Substitutions in a nanobody against a methyltransferase small domain-containing protein

The target is a methyltransferase small domain-containing protein from Alphaproteobacteria.

Target sequence: MMAASTALAPDVPAHTIDAFHRGRFWLVQPRQGHRAGMDAMMLAAAVPSGFSGRLADFGAGAGGAALALLSRCPQARAVLVERSAEMAAFAVATLAHPGNAHLGDRALVLTADVTLAGRARAQAGLADKSFDFVIMNPPFNAAEDRSTPDALRRQAHVTEDGLFERWIRSAAAVVKPRGGLAVIARPEQLVAILDAVEGRFGDAEMLCVHPRPEAAAIRIVVRAVLGARGKLSIRPPLILHGPSGNQPTERTEMISNGLASLFGD

Starting nanobody, numbered sequentially along the chain: EVQLVESGGGLVQPGGSLRLSCAASGFTVSDYHMSWVRQAPGKGLEWIGRILQAGGTDYNPSLQSLVTISRDNSKNTLYLQMNSLRAEDTATYYCARIGFLNLSAFDYWGQGTTVTVSS

Here is the predicted structure of the unmutated complex.
Amino acid sequence: MMAASTALAPDVPAHTIDAFHRGRFWLVQPRQGHRAGMDAMMLAAAVPSGFSGRLADFGAGAGGAALALLSRCPQARAVLVERSAEMAAFAVATLAHPGNAHLGDRALVLTADVTLAGRARAQAGLADKSFDFVIMNPPFNAAEDRSTPDALRRQAHVTEDGLFERWIRSAAAVVKPRGGLAVIARPEQLVAILDAVEGRFGDAEMLCVHPRPEAAAIRIVVRAVLGARGKLSIRPPLILHGPSGNQPTERTEMISNGLASLFGD
Amino acid sequence: EVQLVESGGGLVQPGGSLRLSCAASGFTVSDYHMSWVRQAPGKGLEWIGRILQAGGTDYNPSLQSLVTISRDNSKNTLYLQMNSLRAEDTATYYCARIGFLNLSAFDYWGQGTTVTVSS
């Protein structure tokens, strides 16, 4: 492994180096597989613009959401939590990129499993009540193993359904009182998310993301506050494109480039 | 058990150079931001610089031309190279780790190694 002070090519497998926020930060990402995109930009934008605290990015990947947050919120600090050693290596390579020199001291990569509970989670580096905010884009494995019998597939789906509960449970443990949570997911996951939030977070807000004005939502974003007692509100949607064509709306362009927050705060 | 042990201090003549070492145990040095700090006799703590988890370095502007921080991950060791030493560089030198609990605070310190710059 090359010394990071030499600033040579990233020490990771086949990768691309991609600009975000009009060049204000860069990601070193795997050429195939888990790549940051609109989901990461929207998730980061769920955090209020004036945010200045410590944030955990659960399942950070190569760092897309965390760096988008740090780029828009210059007083913020982030811990990039990633279970995969391979993806954590992309996150470290990202923070080593010279275009991110203004961000690197505000971020730390932690290889850890956010589904751990209690003492085991704390010992893995995720201390109770140590963050002001948690953001997450939990993996949802919709692909089924065709060699797997139907009974095993049903059991695997139950385990995946418990994913949001385990991740949001960990978020509730590590967030300070009155700290924030933001989750981006697919619309069919809404019930699982709201079930996991109940009894832990309140003042929940949700927002639907539509590819076009007339099309069904393809994403939801849920934001909430630990220990709050307010009821759920449904906020105006984000519309990504006009009725036809692929040109993003002005709102989408601003959010994708770190020039606006998703919830208007 | 996290431990940081500094070594390499001693007596050096003005204009000389010295490399200090900080051997880490109980954790991997490259998993954290690491810093060097010094304290001259009768004075407060002075931050020298740091090496980030990702490898970038950042220095106290008043010392930047005189010091270089590096690490050897195979030996789990942090280094401070100091050049053109002067009497005012006489101090106890410490390495310190920035933890995950508070990214702006040190959670572990070494015992220090003393450097004396004198004729």
């Amino acid at each position: 492994m090359m010394a990071a002070s030499t600033a040579l090519a990233p020490d990771v497998p086949a990768h691309t180096i991609d600009a975000f926020h009009r060049g204000r930060f860069w990601l070193v990402q795997p050429r195939q597989g888990h790549r940051a995109g609109m989901d990461a930009m929207m998730l980061a934008a769920a955090v209020p613009s004036g945010f200045s605290g410590r944030l955990a990015d659960f399942g950070a990947g190569a760092g897309g959401a965390a760096l988008a947050l740090l780029s828009r919120c210059p007083q913020a600090r982030a811990v990039l939590v990633e279970r995969s050693a391979e993806m954590a290596a992309f996150a470290v390579a990202t923070l080593a990129h010279p275009g991110n020199a203004h961000l690197g001291d505000r971020a730390l990569v932690l290889t850890a499993d956010v589904t751990l509970a209690g003492r085991a989670r704390a010992q893995a580096g995720l201390a109770d009540k140590s963050f002001d905010f948690v953001i997450m884009n939990p993996p949802f494995n919709a692909a089924e193993d065709r060699s797997t019998p139907d009974a095993l597939r049903r059991q695997a789906h139950v385990t995946e359904d418990g994913l949001f509960e385990r991740w949001i449970r960990s978020a509730a443990a590590v967030v300070k009182p009155r700290g924030g949570l933001a989750v981006i997911a697919r619309p069919e996951q809404l019930v699982a998310i709201l079930d996991a939030v109940e009894g832990r977070f309140g003042d929940a807000e949700m927002l639907c993301v539509h590819p076009r004005p007339e099309a069904a939502a393809i994403r939801i974003v849920v934001r909430a506050v630990l220990g709050a007692r307010g009821k759920l509100s449904i906020r105006p949607p984000l519309i990504l494109h006009g009725p036809s064509g692929n040109q993003p709306t002005e709102r989408t362009e601003m959010i994708s480039n770190g020039l606006a927050s998703l919830f208007g705060d | 058990e996290v431990q940081l042990v500094e070594s390499g201090g001693g007596l050096v003549q003005p204009g000389g150079s010295l490399r200090l070492s900080c051997a880490a145990s109980g954790f991997t040095v490259s998993d954290y931001h690491m810093s060097w700090v010094r304290q001259a006799p009768g004075k407060g703590l002075e931050w020298i610089g740091r090496i980030l988890q990702a490898g970038g370095t950042d220095y106290n502007p008043s010392l930047q031309s005189l010091v270089t921080i590096s690490r050897d991950n195979s030996k789990n060791t942090l280094y401070l190279q100091m050049n053109s030493l002067r009497a005012e560089d006489t101090a106890t030198y410490y390495c310190a780790r920035i933890g995950f609990l508070n990214l702006s605070a040190f959670d572990y310190w070494g015992q220090g190694t003393t450097v004396t710059v004198s004729s």

Every structure and outcome here is a computed view of the interface, and none is a laboratory measurement.

Suppose the first candidate swaps in A54W, where the binder's Ala54 in CDR2 rests against the target's Leu95 and Ala96. Would that be an upgrade on the starting design, which as the best so far serves as the template? No, it is a predicted downgrade. The complex has no reliable modelled arrangement, so the tryptophan's contacts are unknown. Alanine sits against a target helix here, and a bulky indole ring probably needs more room than that surface allows.

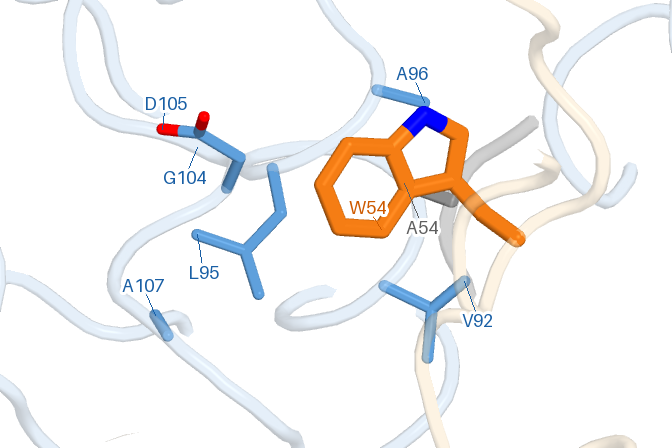
A54W near the target's Leu95 and Ala96, with the old side chain gray, the new one orange and target residues blue. Throughout, dashed lines are the polar contacts of just the one model drawn; some don't hold up in repeat predictions, and the text doesn't count them.

The next candidate is H33V+Q53R. The binder's His33 in CDR1 hydrogen bonds to the backbone of the target's Ala107 and touches Leu108, while Gln53 in CDR2 lies against the target's Leu108 and Val109 and bonds to the Val109 backbone. Is the effect on affinity enhancing, neutral or detrimental? Detrimental, by prediction, and the binder cannot be placed with confidence. Valine's side chain cannot hydrogen bond, and arginine has a different reach from glutamine, so either could loosen the hold on this target strand.

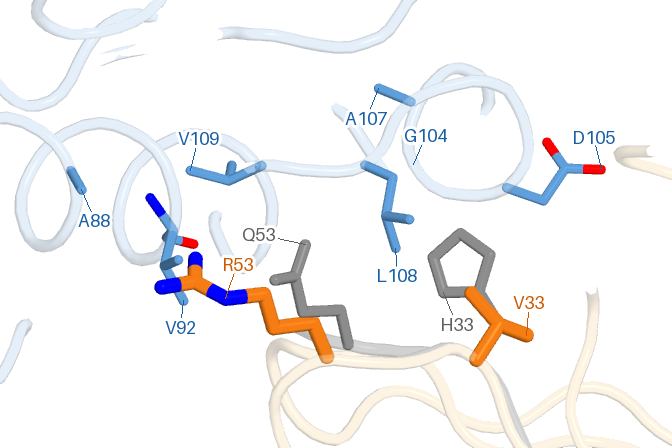
H33V+Q53R overlaid on the template's pose, beside the target's Ala107, Leu108 and Val109.

The binder's Leu52, also in CDR2, leans on the target's Gly104 and Asp105. Does L52N leave the target bound more firmly than the template does? No, it is expected to be bound less firmly. No dependable structure emerges. Asparagine is close to leucine in size but polar, which suggests that this spot benefits from a nonpolar side chain covering the end of the target's helix.

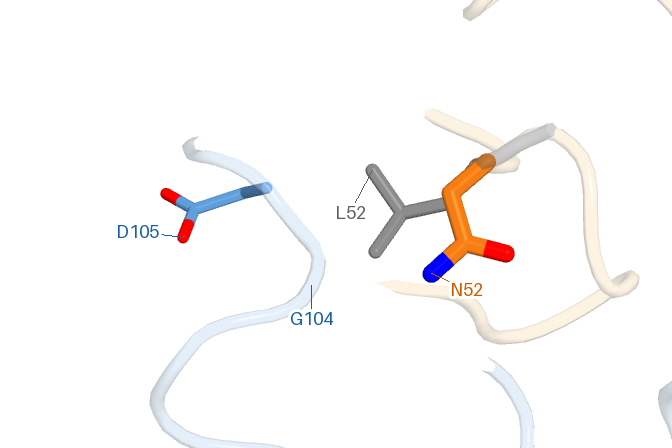
L52N overlaid on the template's pose, with the target's Gly104 and Asp105.

In CDR3, the binder's Phe100 contacts the target's Val79, Leu108 and Leu110, and both Phe100 and its neighbor Leu101 hydrogen bond through their backbones to the target's Arg54. Would you estimate that F100I+L101T improves, impairs or maintains binding? It likely impairs it, according to the prediction, which leaves the binder's position uncertain. Isoleucine may fit the hydrophobic patch less well than the flat ring, or two adjacent beta-branched residues may reshape the loop. This pair alone cannot tell us which substitution matters.

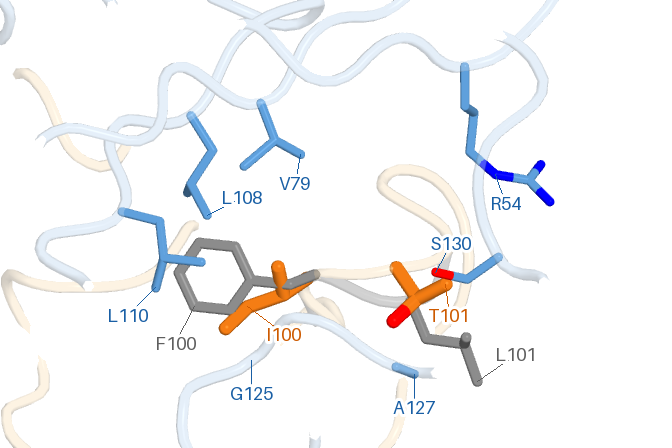
F100I+L101T near the target's Arg54, Val79, Leu108 and Leu110.

The binder's Arg50 in CDR2 lies against the target's Asp105 and forms a salt bridge with it. Is binding up, down or flat after R50L? Down, as computed, with no trustworthy placement of the binder. Leucine has no charge to offer the aspartate, so the lost salt bridge is the likely cause.

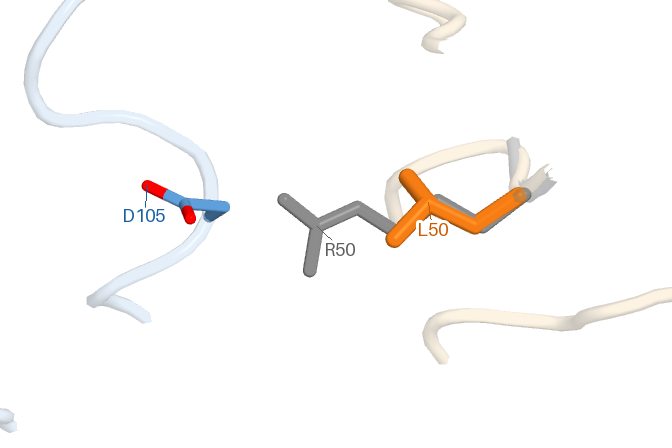
R50L overlaid on the template's pose, next to the target's Asp105.

Return to the binder's Gln53, which touches the target's Leu108 and Val109 and bonds to the latter's backbone. Is it true that Q53L alone would leave binding unaffected? No, predicted binding drops. The modelled complex is too uncertain to supply contacts. Leucine might seem suited to two hydrophobic neighbors, but the backbone of a strand is polar whatever its side chains are, and it probably needs a hydrogen-bonding partner.

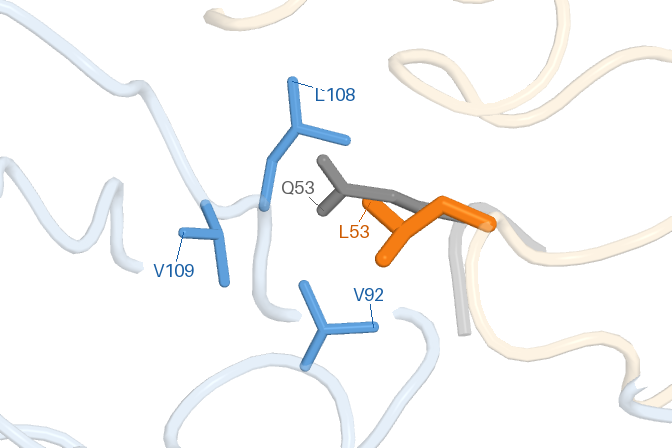
Q53L overlaid on the template's pose, with the target's Val92, Leu108 and Val109.

Suppose Q53Y replaces that same glutamine, with its bond to the target's Val109. Would that be an upgrade? No, the prediction is a downgrade, again without a settled arrangement. Tyrosine can hydrogen bond, but its hydroxyl sits at the far end of a rigid ring. Taken with leucine and arginine, it suggests that the length and geometry of glutamine's amide matter here.

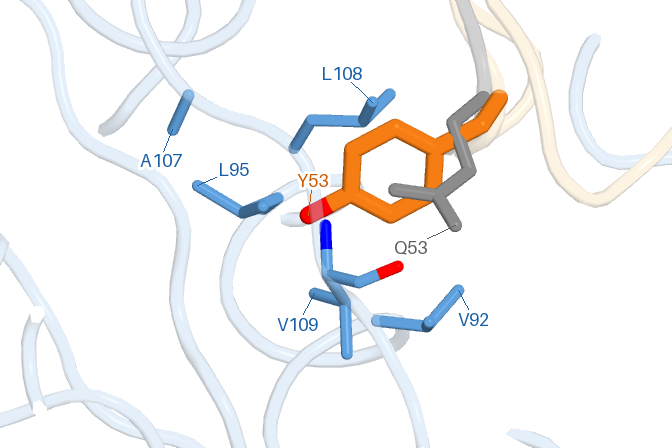
Q53Y overlaid on the template's pose, among the target's Val92, Leu95, Leu108 and Val109.

L52S puts a serine where the binder's leucine meets the target's Gly104 and Asp105. How would you classify its effect on affinity: enhancing, neutral or detrimental? It is modelled as detrimental, and no contacts can be read with confidence. Serine and asparagine differ in size, yet both give up leucine's nonpolar surface, which plausibly explains why they fare alike.

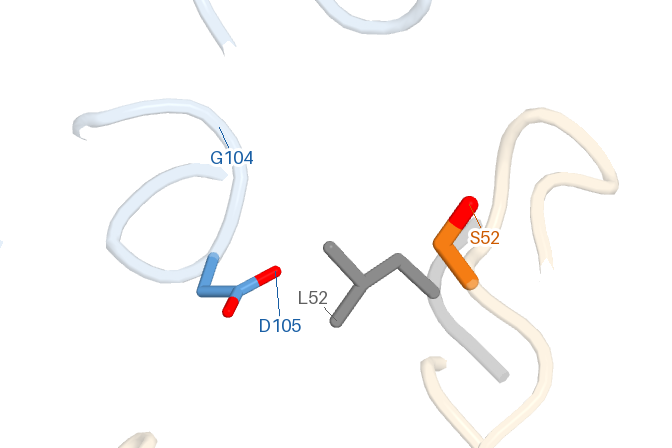
L52S beside the target's Gly104 and Asp105.

F100I+L101E changes the binder's ring on the target's Val79, Leu108 and Leu110, along with the adjacent leucine, both residues having backbone bonds to the target's Arg54. Is the target now held more firmly than by the template? No, less firmly, the prediction says. One could imagine glutamate pairing with Arg54, but there is no reliable structure to show it. Isoleucine is common to both pairs tried here, which makes it a suspect without isolating it.

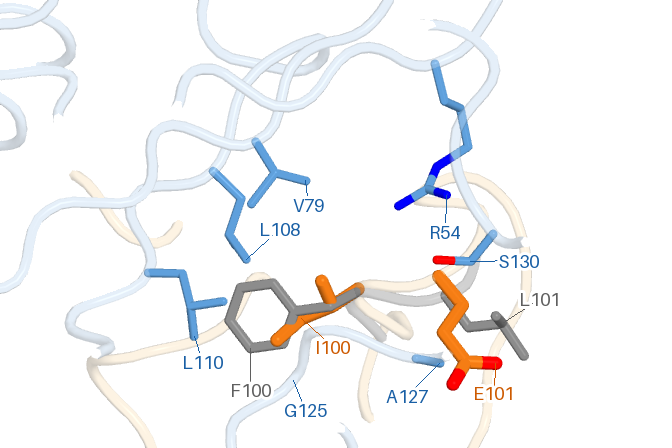
F100I+L101E near the target's Arg54, Val79, Leu108 and Leu110.

A54I+L101N alters the binder's alanine against the target's Leu95 and Ala96, and the leucine whose backbone bonds to the target's Arg54. What is your estimate: is binding improved, impaired or maintained? It is computed to be impaired, with the binder's placement left in doubt. Isoleucine may crowd the helix, as suggested for tryptophan, although the asparagine could also contribute.

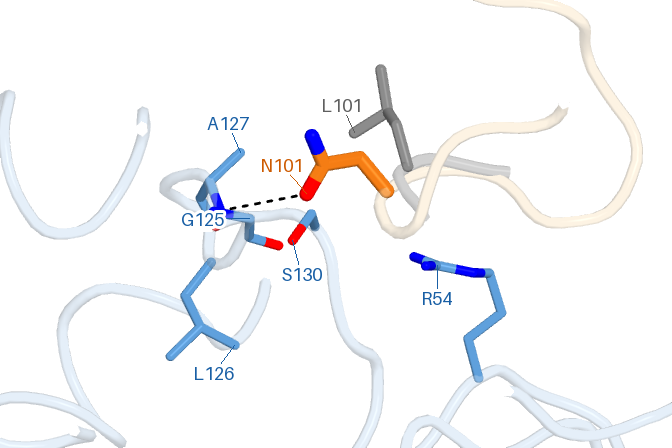
The L101N substitution of this pair, with the target's Arg54, Ala127 and Ser130.

The binder's Ser104 in CDR3 only grazes the target's Arg77. Up, down or flat: where does binding go after S104D? Predicted binding goes up, and this candidate becomes the template. Asp104 forms a salt bridge with Arg77, and the binder's neighboring Leu103 gains a contact with the target's Ala107. A negative charge beside the arginine apparently turns a marginal contact into a useful one, and may help seat the loop.

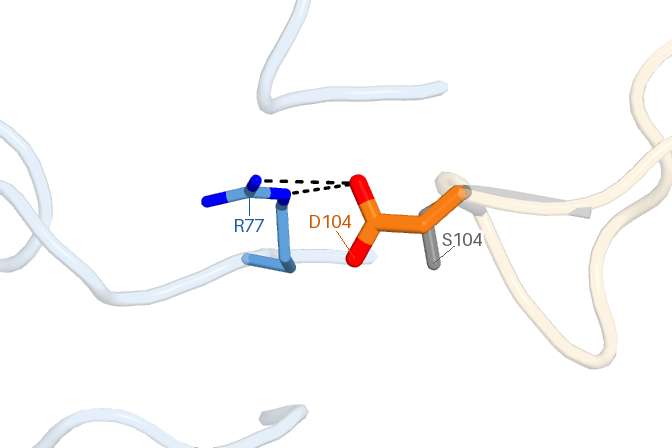
S104D beside the target's Arg77.

With Asp104 in place, the binder's Leu101 still bonds through its backbone to the target's Arg54. Is it true that L101T would make no difference? No, binding is expected to rise, and Thr101 joins the template. The backbone bond persists, and the binder's Leu103 now also reaches the target's Arg106. The threonine's own contacts do not explain the gain, though a small shift of the loop might. The result casts further suspicion on isoleucine in F100I+L101T, bearing in mind that the template has since changed.

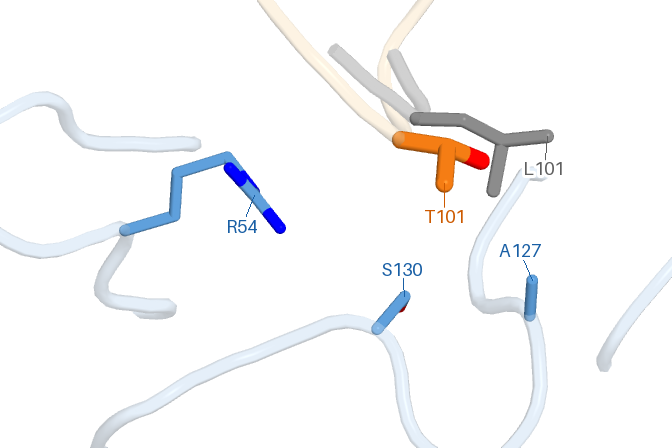
L101T with the target's Arg54, Ala127 and Ser130.

In this template the binder's Phe100 rests on the target's Leu108 and Leu110. Would swapping in F100M be an upgrade? No, it is modelled as a downgrade, so the template stays. Methionine touches the same two leucines, and the binder's Thr101 gains a contact with the target's Ser130. Those contacts offer no clear reason for the loss, although a flexible side chain may cost more to hold in place.

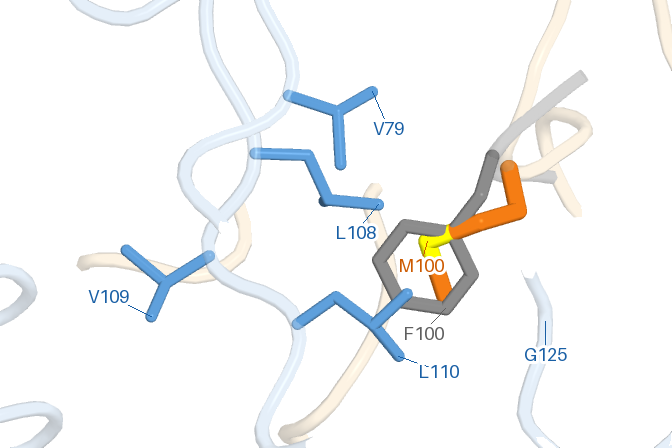
F100M against the target's Val79, Leu108 and Leu110.

F100D replaces the same ring on the target's Leu108 and Leu110 with aspartate. Is that enhancing, neutral or detrimental for affinity? Strongly detrimental, by prediction, and no credible arrangement of the complex remains. A carboxylate pressed against leucines would lose its surrounding water without gaining a partner, which could account for so large a drop.

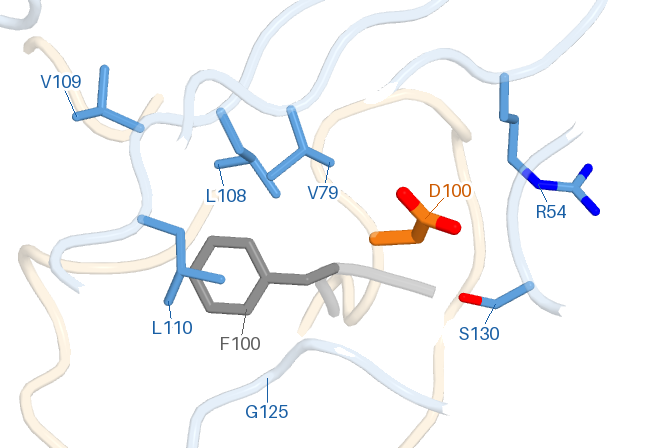
F100D overlaid on the template's pose, near the target's Val79, Leu108 and Leu110.

Now take D58K+F100N. The binder's Asp58 in CDR2 has no consistent contact with the target, while Phe100 lies on the target's Leu108 and Leu110. Does this candidate hold the target more firmly than the template? Yes, it is predicted to, and both substitutions are carried forward.

Lys58 just brushes the target's Asp105, and Asn100 makes only glancing contact with the target's Val79, Leu108, Leu110 and Gly125. Around them the interface shifts. The binder's Thr101 gives up its backbone bond to the target's Arg54 and settles against Ser130 and Phe131, while the binder's Asn102 takes up a hydrogen bond to that arginine. The binder's Arg50 loses its packing against Asp105 but keeps the salt bridge. Neutral asparagine may let CDR3 resettle without the cost of burying a charge, and lysine may suit the neighborhood of Asp105 better than another acid does. Neither is tested alone, so the credit belongs to the pair.

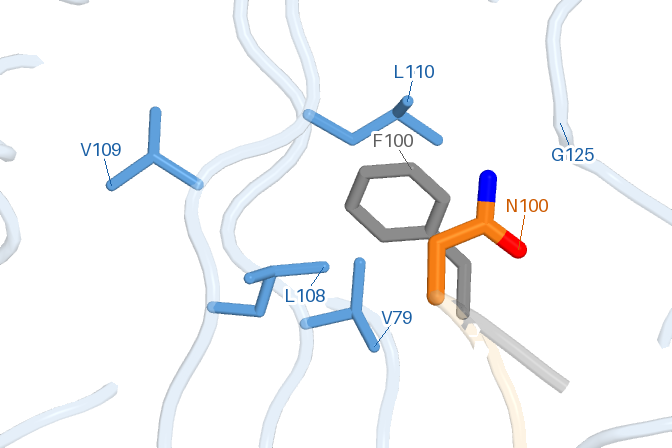
The F100N substitution of this pair, with the target's Val79, Leu108, Leu110 and Gly125.

The binder's Tyr32 in CDR1 lightly touches the target's Leu108, and its Gly55 in CDR2 has no regular partner on the target. Would you expect Y32W+G55Q to improve, impair or maintain binding? It is computed to impair binding greatly, and the template is kept. Trp32 still only skims Leu108, and Gln55 finds no lasting contact. The binder's Gln53 gains a contact with the target's Val92 and its Asn100 bonds to the backbone of the target's Gly125, while its Leu52 comes away from the target's Asp105. These changes hardly explain so large a loss. Glycine may permit a turn in CDR2 that glutamine strains, or tryptophan may disturb CDR1, but the two cannot be separated.

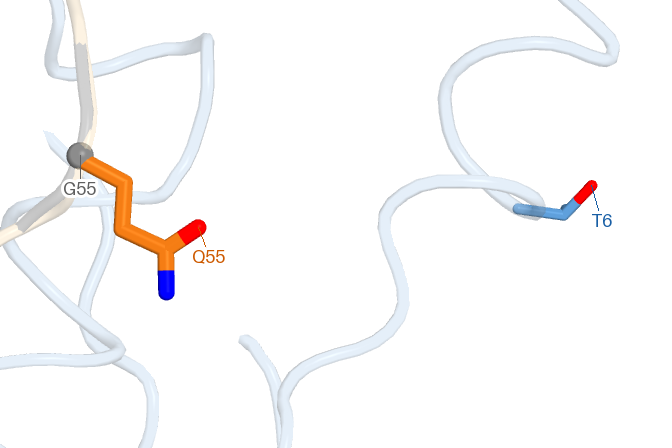
The G55Q substitution of this pair, with the target's Thr6.

The binder's Thr101 now sits against the target's Ser130 and Phe131. Is it true that T101I would leave binding unaffected? Yes, predicted binding is essentially unchanged, and the template keeps threonine. Isoleucine retains both contacts and adds the target's Ala127. The two side chains share a beta-branched shape, which may be enough here, and an extra contact need not bring a gain.

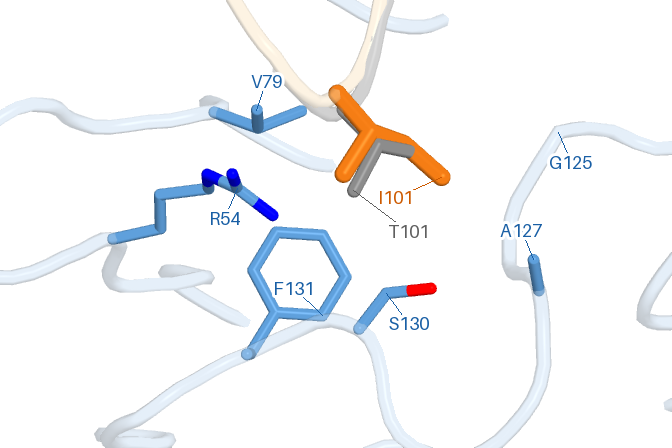
T101I beside the target's Ala127, Ser130 and Phe131.

The best design of the series therefore carries D58K+F100N+L101T+S104D. It is predicted to bind far better than the starting nanobody, and its interface is modelled with confidence.

Final sequence: EVQLVESGGGLVQPGGSLRLSCAASGFTVSDYHMSWVRQAPGKGLEWIGRILQAGGTKYNPSLQSLVTISRDNSKNTLYLQMNSLRAEDTATYYCARIGNTNLDAFDYWGQGTTVTVSS

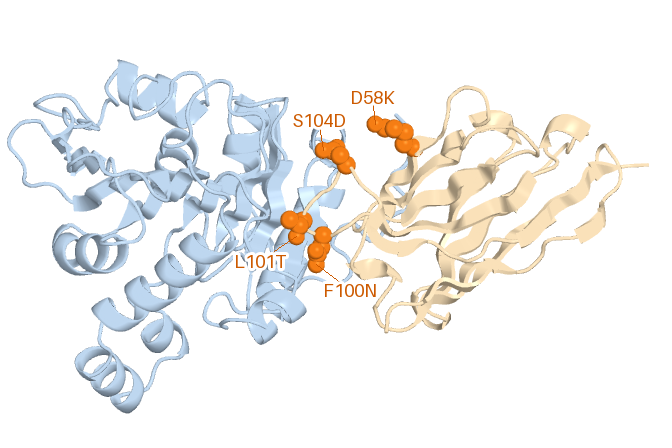
The whole final complex, with the target pale blue, the binder pale orange and the side chains that differ from the start as orange spheres.

What, then, does this target want from a binder? The predictions favor hydrogen bonds from the binder's His33 and Gln53 to the backbone of the target strand running from Ala107 to Val109, with both residues also resting on Leu108. They favor complementary charges, with the binder's Arg50 facing the target's Asp105 and its Asp104 facing the target's Arg77. Nonpolar contact comes from the binder's Leu52 on the target's Gly104 and Asp105, its small Ala54 on the helix at Leu95 and Ala96, and its Leu103 across the target's Arg77 and Arg106 through Leu108. In the final arrangement, threonine or isoleucine at binder position 101 suits the target's Ser130 and Phe131, and the binder's Asn102 bonds to the target's Arg54. Asparagine at binder position 100 is supported only in company with Lys58.

On the binder, the predictions argue against bulk at 54, polar replacements at 52, losing the charge at 50, and exchanging the glutamine at 53. They also disfavor methionine and especially aspartate at 100, both pairs containing F100I, and Y32W+G55Q taken together.